Student: The binder covers a surface of bacterial dihydrofolate reductase made of loops, helices and a little strand, where hydrophobic side chains lie among charged ones. The target's sequence is MIGLIWAQARGGVIGADGGIPWHIPEDMKFFRETTAGATVLMGRRTWDSLPPRFRPLPGRTNIVVTRDRSWQADGAEVQHDLTLPDGDVWVIGGGEIYTAALPLADVLAVTEVDAAIEGDTTAPSVPEGFALDDEPGWSESSSGLRYRHLTYRRNH

The starting design, a 76-residue minibinder, is EKEKYKVYEFNLYNKNGEKLVTLYAYDDETDEEAFISMAYFAISHGGKGFKVEDIEKEVDEETYEEVKKKVEEALK

Predicted structure:
């Protein structure tokens, strides 16, 4: 199973360099539980964004995709193209990797946050050929923000 | 184990040095959970300038149980 996982604010905004981030403890829990024991696949920028103490993500096989053939890091399996291993794989970012993996994905796990956040990066659009599972109502985070988890599955 | 217990405190700071969030842990499982949560937070912010301070403390049983209660309530 090949999945993409991300969180977005209104208008599909993901990440804001230098902006004020949202904090949703329930989404942190969701990410942790969703990716547990799986392979996580990311671009080099996303790997570099992890503080060194958090690299590699524990309990998970970490794959980093980069065009730099000389790049290596302890705890990372390095690839120079988007090659997906057997088993459960979760693509965790960034935007270029999401775009490249989207044609191969079976599942999109999208967290929507009901917040207007200033940002310059947006998530990929959900392509045709994906169907939303049951649409949940909004939940309220302990942080006061409303959120919901949307699961899109590829039509077979 | 008897009169010494370990708890963990994780403080996350943005690139401007502002504290964004504090997470706690009281055993190896909750330490890994906090760890993954902080990693996800870093990913969500585009990563650069992100700093984590982690502090391991030895505490008495009463403090340990208070931390455990707070962590379990926050995870519900």
């Amino acid at each position: 199973m090949i999945g993409l996982i991300w969180a977005q604010a209104r208008g599909g905004v993901i990440g804001a360099d230098g902006g004020i981030p949202w904090h949703i403890p329930e989404d942190m829990k969701f990410f942790r539980e969703t990716t547990a024991g799986a392979t996580v696949l990311m671009g080099r920028r996303t790997w570099d964004s992890l503080p060194p103490r958090f690299r590699p993500l524990p309990g998970r096989t970490n794959i980093v995709v980069t065009r730099d053939r000389s790049w290596q890091a302890d705890g990372a399996e390095v690839q120079h193209d988007l090659t997906l291993p057997d088993g459960d794989v979760w693509v965790i970012g960034g935007g270029e990797i999401y775009t490249a993996a989207l044609p191969l994905a079976d599942v999109l796990a999208v967290t929507e946050v009901d917040a207007a956040i200033e940002g310059d990066t947006t998530a990929p659009s959900v392509p045709e050929g994906f169907a939303l599972d049951d649409e949940p109502g909004w939940s309220e985070s302990s942080s006061g923000l409303r959120y919901r988890h949307l699961t899109y599955r590829r039509n077979h | 184990e008897k009169e010494k217990y370990k708890v963990y405190e994780f403080n996350l700071y943005n690139k401007n040095g502002e504290k964004l969030v504090t997470l706690y842990a009281y055993d190896d499982e909750t330490d890994e959970e906090a760890f993954i949560s902080m990693a996800y937070f870093a990913i969500s912010h585009g990563g650069k300038g992100f700093k984590v301070e982690d502090i391991e403390k030895e505490v008495d049983e009463e403090t340990y149980e208070e931390v455990k209660k707070k962590v379990e309530e926050a995870l519900k």

How should I read each round?

Tutor: As a comparison with the parent, the best design so far. All structures and binding changes here are computed predictions, not observations.

Student: What do L20→E in strand 2 and A39→G in helix 1 do to affinity?

Tutor: Predicted affinity decreases, so the parent stays. Binder L20 rests on target P21, and binder A39 on target F54. The variant cannot be placed reliably, so its contacts are unknown. Both replacements remove hydrophobic surface, and glycine may also loosen the helix.

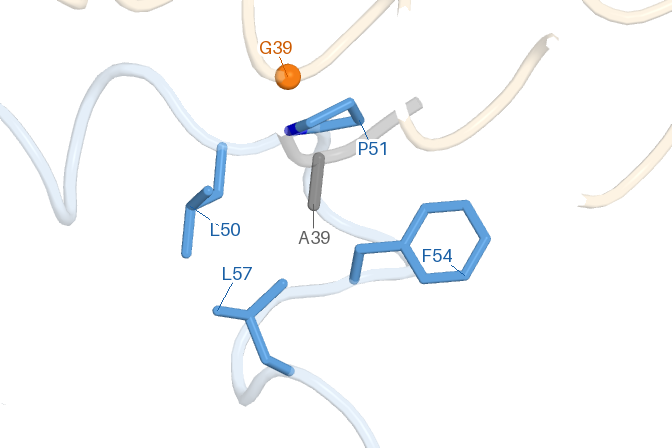
A39→G, with the old side chain in gray, the new in orange, and target L50, P51, F54 and L57 in blue. Each close-up shows one of several predicted models, with close polar atoms joined by dashes; the discussion ignores those that don't recur across predictions.

Student: With A39→Q and A42→H, both in helix 1, would you call the binder stronger or weaker?

Tutor: Weaker, by prediction. In the parent, A39 meets target F54 and A42 grazes target S49 and P51. No dependable pose emerges for the variant, but larger polar groups may be hard to fit against this mostly nonpolar patch.

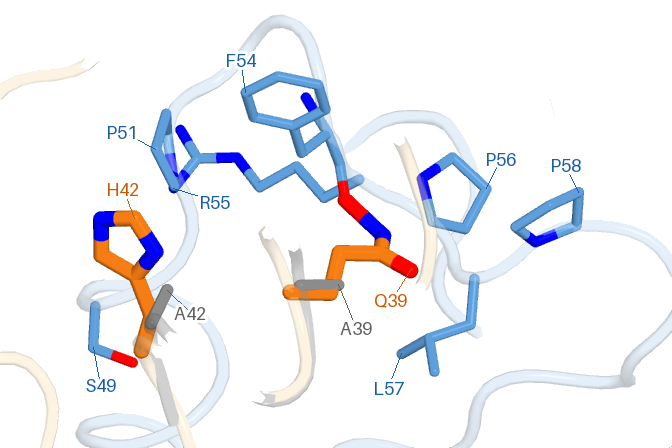
A39→Q and A42→H, with target residues including S49, P51, F54 and L57.

Student: Can V21→F, in strand 2, be regarded as beneficial?

Tutor: Yes, it is predicted to be beneficial, and this variant becomes the parent. Binder V21 touches only target H23, whereas phenylalanine also reaches target M28. The larger ring probably buries more surface, outweighing a lost contact between binder V52 and target P51.

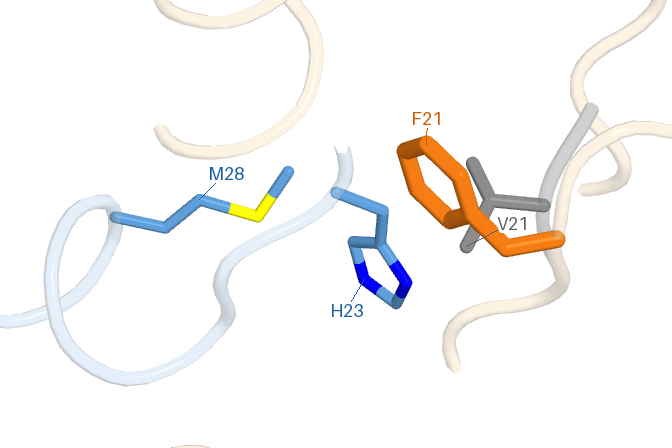
V21→F, with target H23 and M28.

Student: Is a variant with A39→E and the loop replacement G46→M likely to gain or lose affinity?

Tutor: It is expected to lose a great deal. The parent's A39 lies against target F54 and its G46 skims target G15, while the variant's placement is uncertain. A charge beside hydrophobic residues could be costly, as could bulk in place of a flexible glycine.

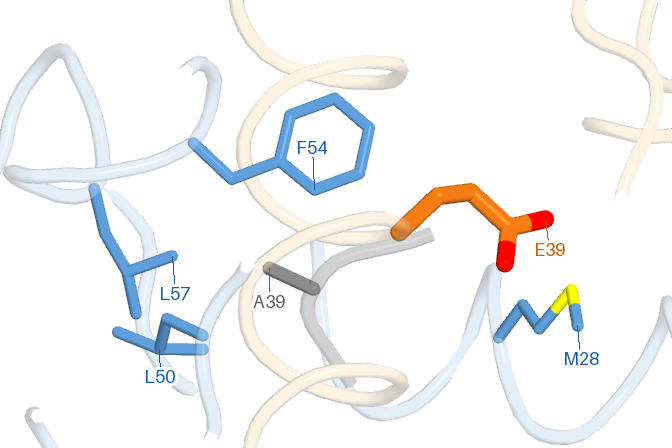
A39→E laid onto the parent's pose, with target M28, L50, F54 and L57.

Student: Do I36→F and H45→S, in helix 1, tend to improve or spoil binding?

Tutor: They tend to spoil it in the predictions. Binder I36 nestles among target F31, R32, P58 and R60. Binder H45 lies on target P21 and W22 and hydrogen-bonds to the latter's backbone. Without a trustworthy pose, I can only infer that phenylalanine crowds its site or serine falls short.

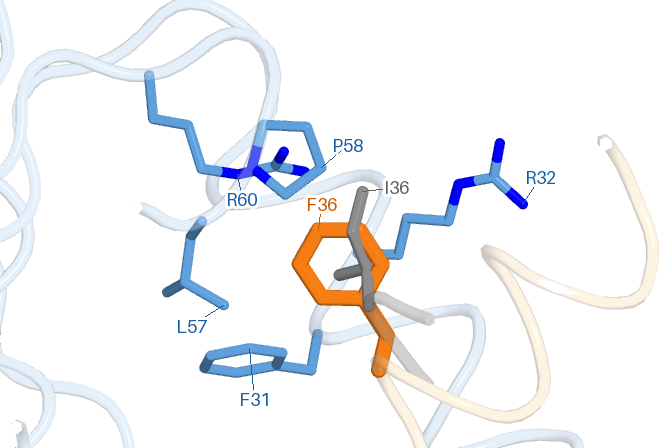
I36→F, with target F31, R32, L57, P58 and R60.

Student: Is a variant with F21→V and, in helix 1, S37→D worse than the parent?

Tutor: No, its predicted binding is about equivalent, and the parent stays. Valine gives up target M28 but keeps H23. Aspartate turns serine's hydrogen bond to target R32 into a salt bridge, while binder F41 and V52 regain target H23 and P51, respectively. Gains and losses may cancel.

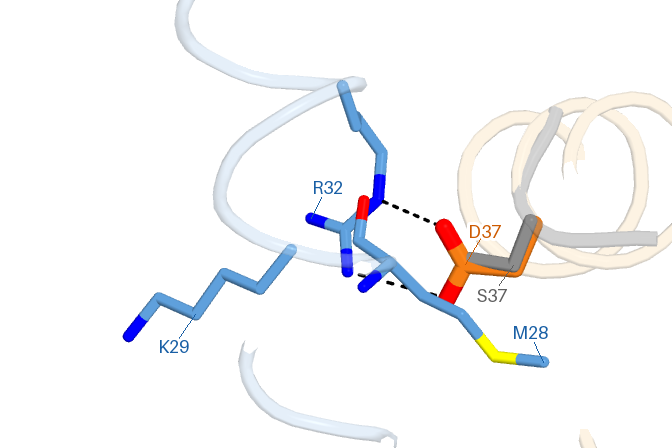
S37→D, with target M28, K29 and R32.

Student: How do F21→H and S37→R affect affinity?

Tutor: Computed affinity decreases. The parent's F21 covers target H23 and M28, and its S37 touches target M28 and hydrogen-bonds to R32. The new contacts are uncertain, but histidine is less hydrophobic, and arginine would bring bulk and positive charge close to target R32.

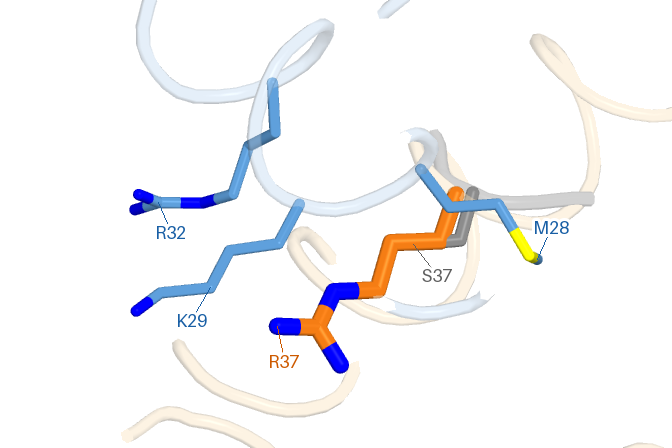
S37→R, with target M28, K29 and R32.

Student: Would F35→I in helix 1 and A74→F in helix 2 make a stronger or weaker binder?

Tutor: A much stronger one, as modelled, and both carry forward. Binder I35 keeps the contacts with target R53 and F54 and adds P58. Where binder A74 hardly reaches target P25, phenylalanine spreads across P25, M28 and R32. Binder E33 also gains a salt bridge to target R32, and binder A39 a contact with target L57. Fuller packing is the likely reason, though neither replacement can take the credit alone.

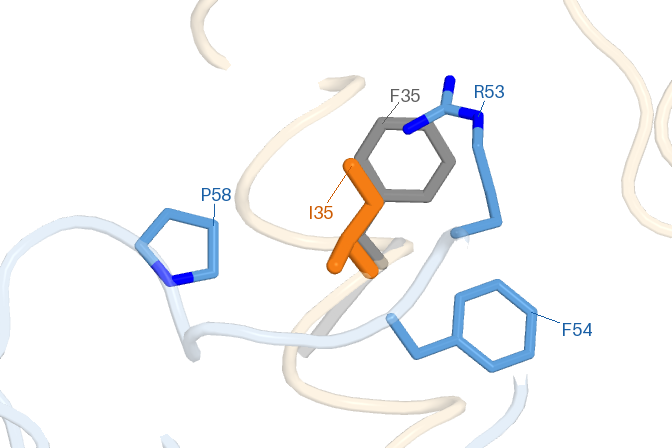
F35→I, with target R53, F54 and P58.

Student: On this parent, can F21→V with S37→D be considered beneficial?

Tutor: No, the pair is predicted to be highly detrimental. Binder D37 again forms a salt bridge with target R32, but valine now holds neither target H23 nor M28. The binder shifts, gaining a salt bridge from its K15 to target D17 but losing packing against target L57 and R53 and a backbone hydrogen bond to target G15. A pair tolerated in one parent can evidently unsettle another.

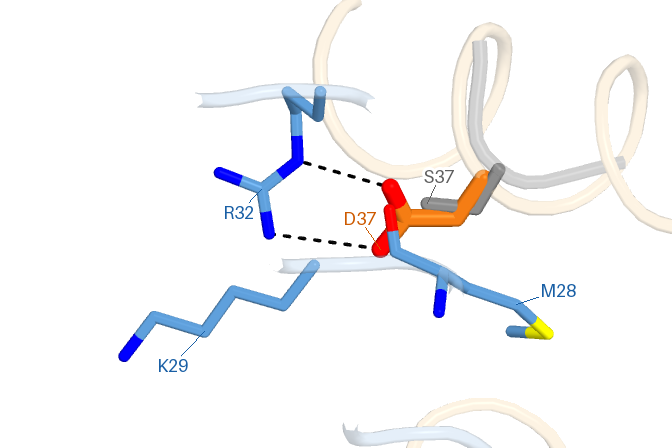
S37→D, with target M28, K29 and R32.

Student: Is E32→D, in helix 1, likely to gain or lose affinity?

Tutor: Likely neither; predicted affinity holds, and the parent is kept. Both side chains lean on target P58 and carry the same charge, so the shortening seems to matter little.

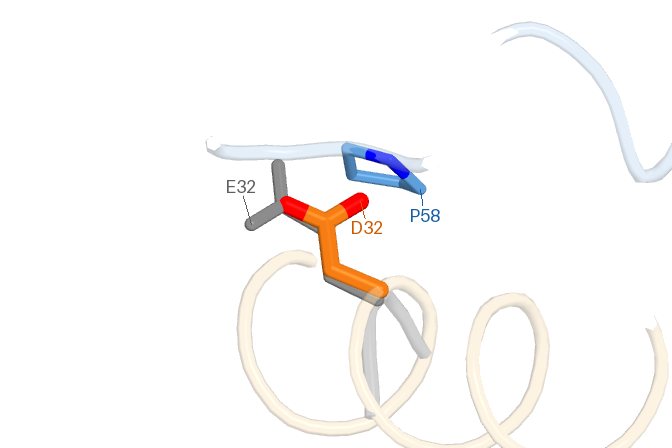
E32→D, with target P58.

Student: Does L75→K, in helix 2, tend to improve or spoil binding?

Tutor: It is predicted to spoil it badly. Either side chain only brushes target K29 and R32, so direct contacts do not explain this. Elsewhere the packing rearranges, binder L20 leaves target P21, and binder E33 loses its salt bridge to target R32. Perhaps those basic target residues repel lysine, or leucine helps hold helix 2 in place.

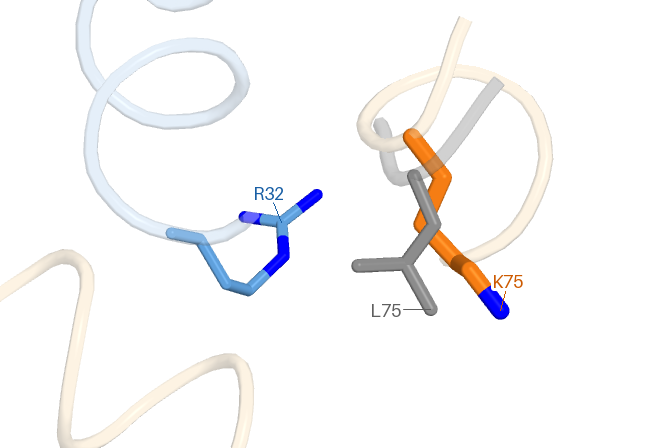
L75→K, with target R32.

Student: Is a variant with S44→T and H45→N, in helix 1, worse than the parent?

Tutor: Yes, its modelled binding is far worse. Binder S44 shares a backbone hydrogen bond with target G15, whereas threonine merely grazes target A7 and I14. Asparagine touches target I20 but gives up histidine's packing on target P21 and W22 and its hydrogen bond. Binder L20 and F41 also lose target P21, suggesting a looser hold on that whole loop.

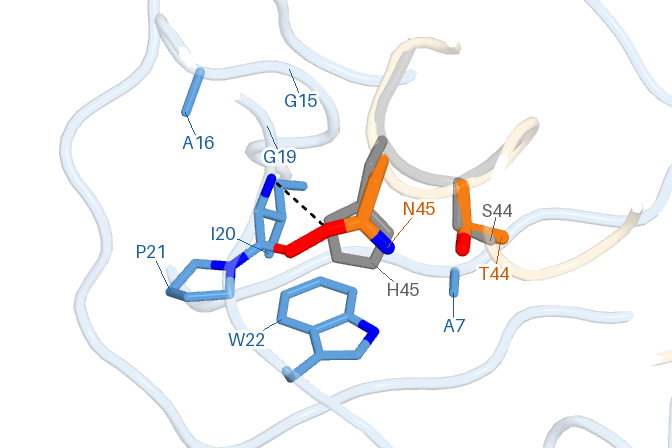
S44→T and H45→N, with target residues including A7, G15, I20, P21 and W22.

Student: What is the effect on affinity of H45→I with K76→Y, at the binder's C-terminus?

Tutor: Predicted affinity decreases sharply. Isoleucine keeps target P21 but loses both the packing and the hydrogen bond with W22, and binder F10 loses target F54. Binder position 76 scarcely meets target K29 either way. Losing histidine is the likelier cause, though no round isolates it.

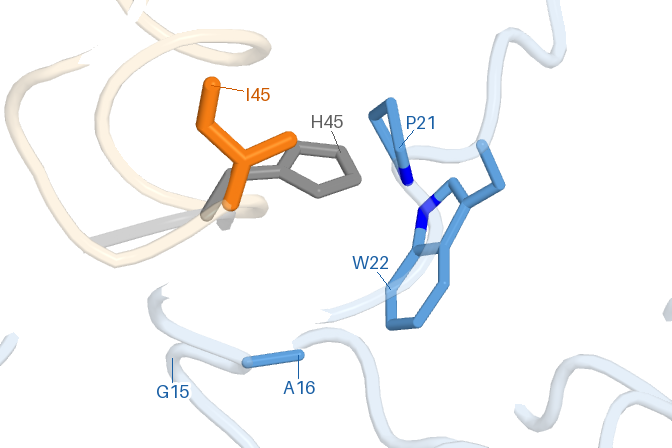
H45→I, with target G15, A16, P21 and W22.

Student: Would D54→I, in strand 3, give a stronger or weaker binder?

Tutor: Neither; predicted binding is comparable, so the parent keeps D54. Isoleucine forfeits the salt bridge to target R53 but still lies against that residue and adds target F54. Hydrophobic contact seems to make up for the lost charge pair.

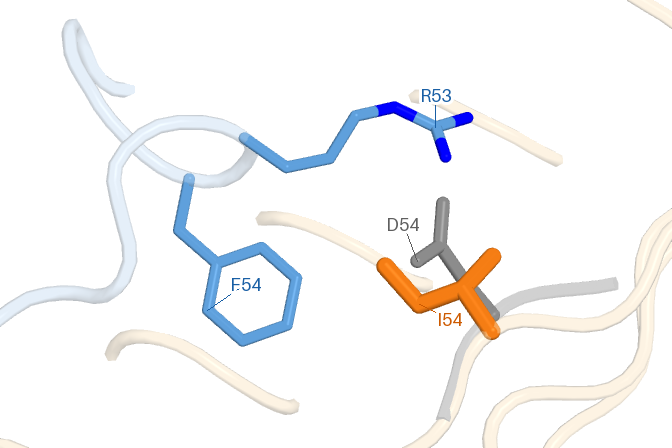
D54→I, with target R53 and F54.

Student: Can D31→L and A42→L, both in helix 1, be regarded as beneficial?

Tutor: Yes, the pair is predicted to be beneficial, and it gives the new parent. Binder L42 settles onto target L50 and P51, which alanine only skims, and binder F50 gains target P21. Binder L31 gives up aspartate's salt bridge and hardly meets target R53, which also loses packing from binder D54. Filling the nonpolar patch plausibly outweighs these losses, although the two replacements are not assessed separately.

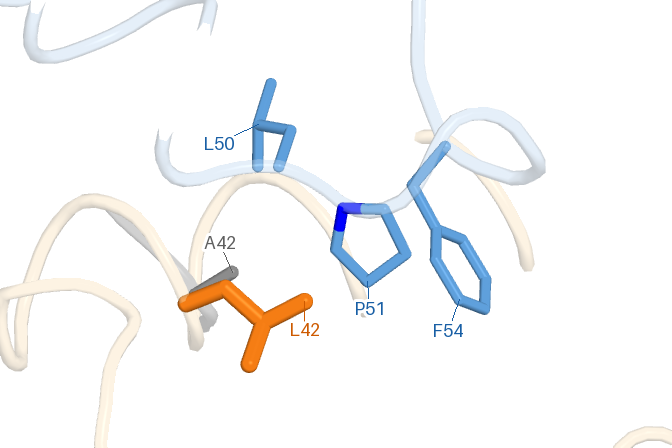
A42→L, with target L50, P51 and F54.

Student: Is a variant with F21→V and E32→G worse than this parent?

Tutor: Yes, it is computed to bind less well. Valine again loses target M28, and glycine retains little of glutamate's contact with target P58. Binder F41 and D54 regain packing on target H23 and R53, respectively, apparently too little to compensate.

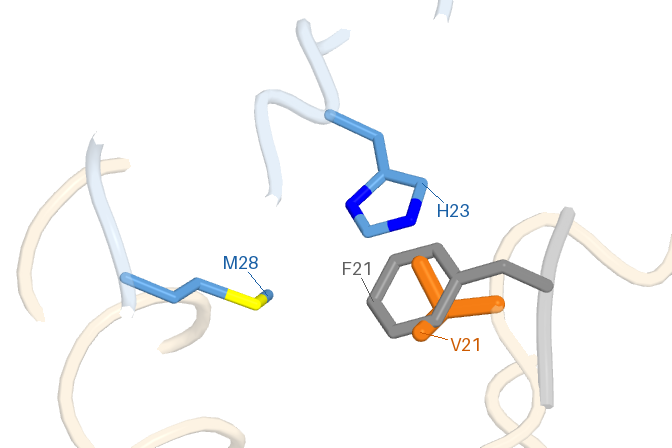
F21→V, with target H23 and M28.

Student: Which design comes out best overall?

Tutor: The one carrying V21→F, D31→L, F35→I, A42→L and A74→F. It is predicted to bind far better than the start, with a confidently modelled interface. Its sequence is EKEKYKVYEFNLYNKNGEKLFTLYAYDDETLEEAIISMAYFLISHGGKGFKVEDIEKEVDEETYEEVKKKVEEFLK

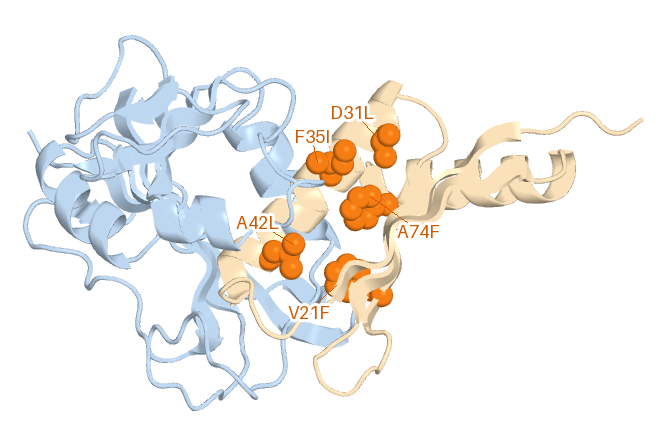
The whole final complex, with the target in pale blue, the binder in pale orange, and side chains that differ from the start as orange spheres.

Student: What does this target want from a binder?

Tutor: The predictions favor a largely hydrophobic face on helix 1. Binder I35 and I36 flank target P58, binder L42 covers target L50 and P51, and binder I43 reaches target T46, L50 and I92. Aromatic rings at binder positions 21, 40, 41 and 74 surround target M28. Polar contacts complete the fit: binder H45 hydrogen-bonds to the backbone of target W22, binder Y40 to target D27, and binder E33 and S37 engage target R32. Binder positions 33, 40, 41 and 43 are never varied, so their roles rest on modelled contacts alone.

There is latitude at the edge, where E32→D and D54→I change little. The predictions argue against lysine at binder position 75. They also favor keeping a small alanine at 39, isoleucine at 36, histidine at 45 and phenylalanine at 21, and avoiding arginine at 37, though much of that evidence comes from paired replacements.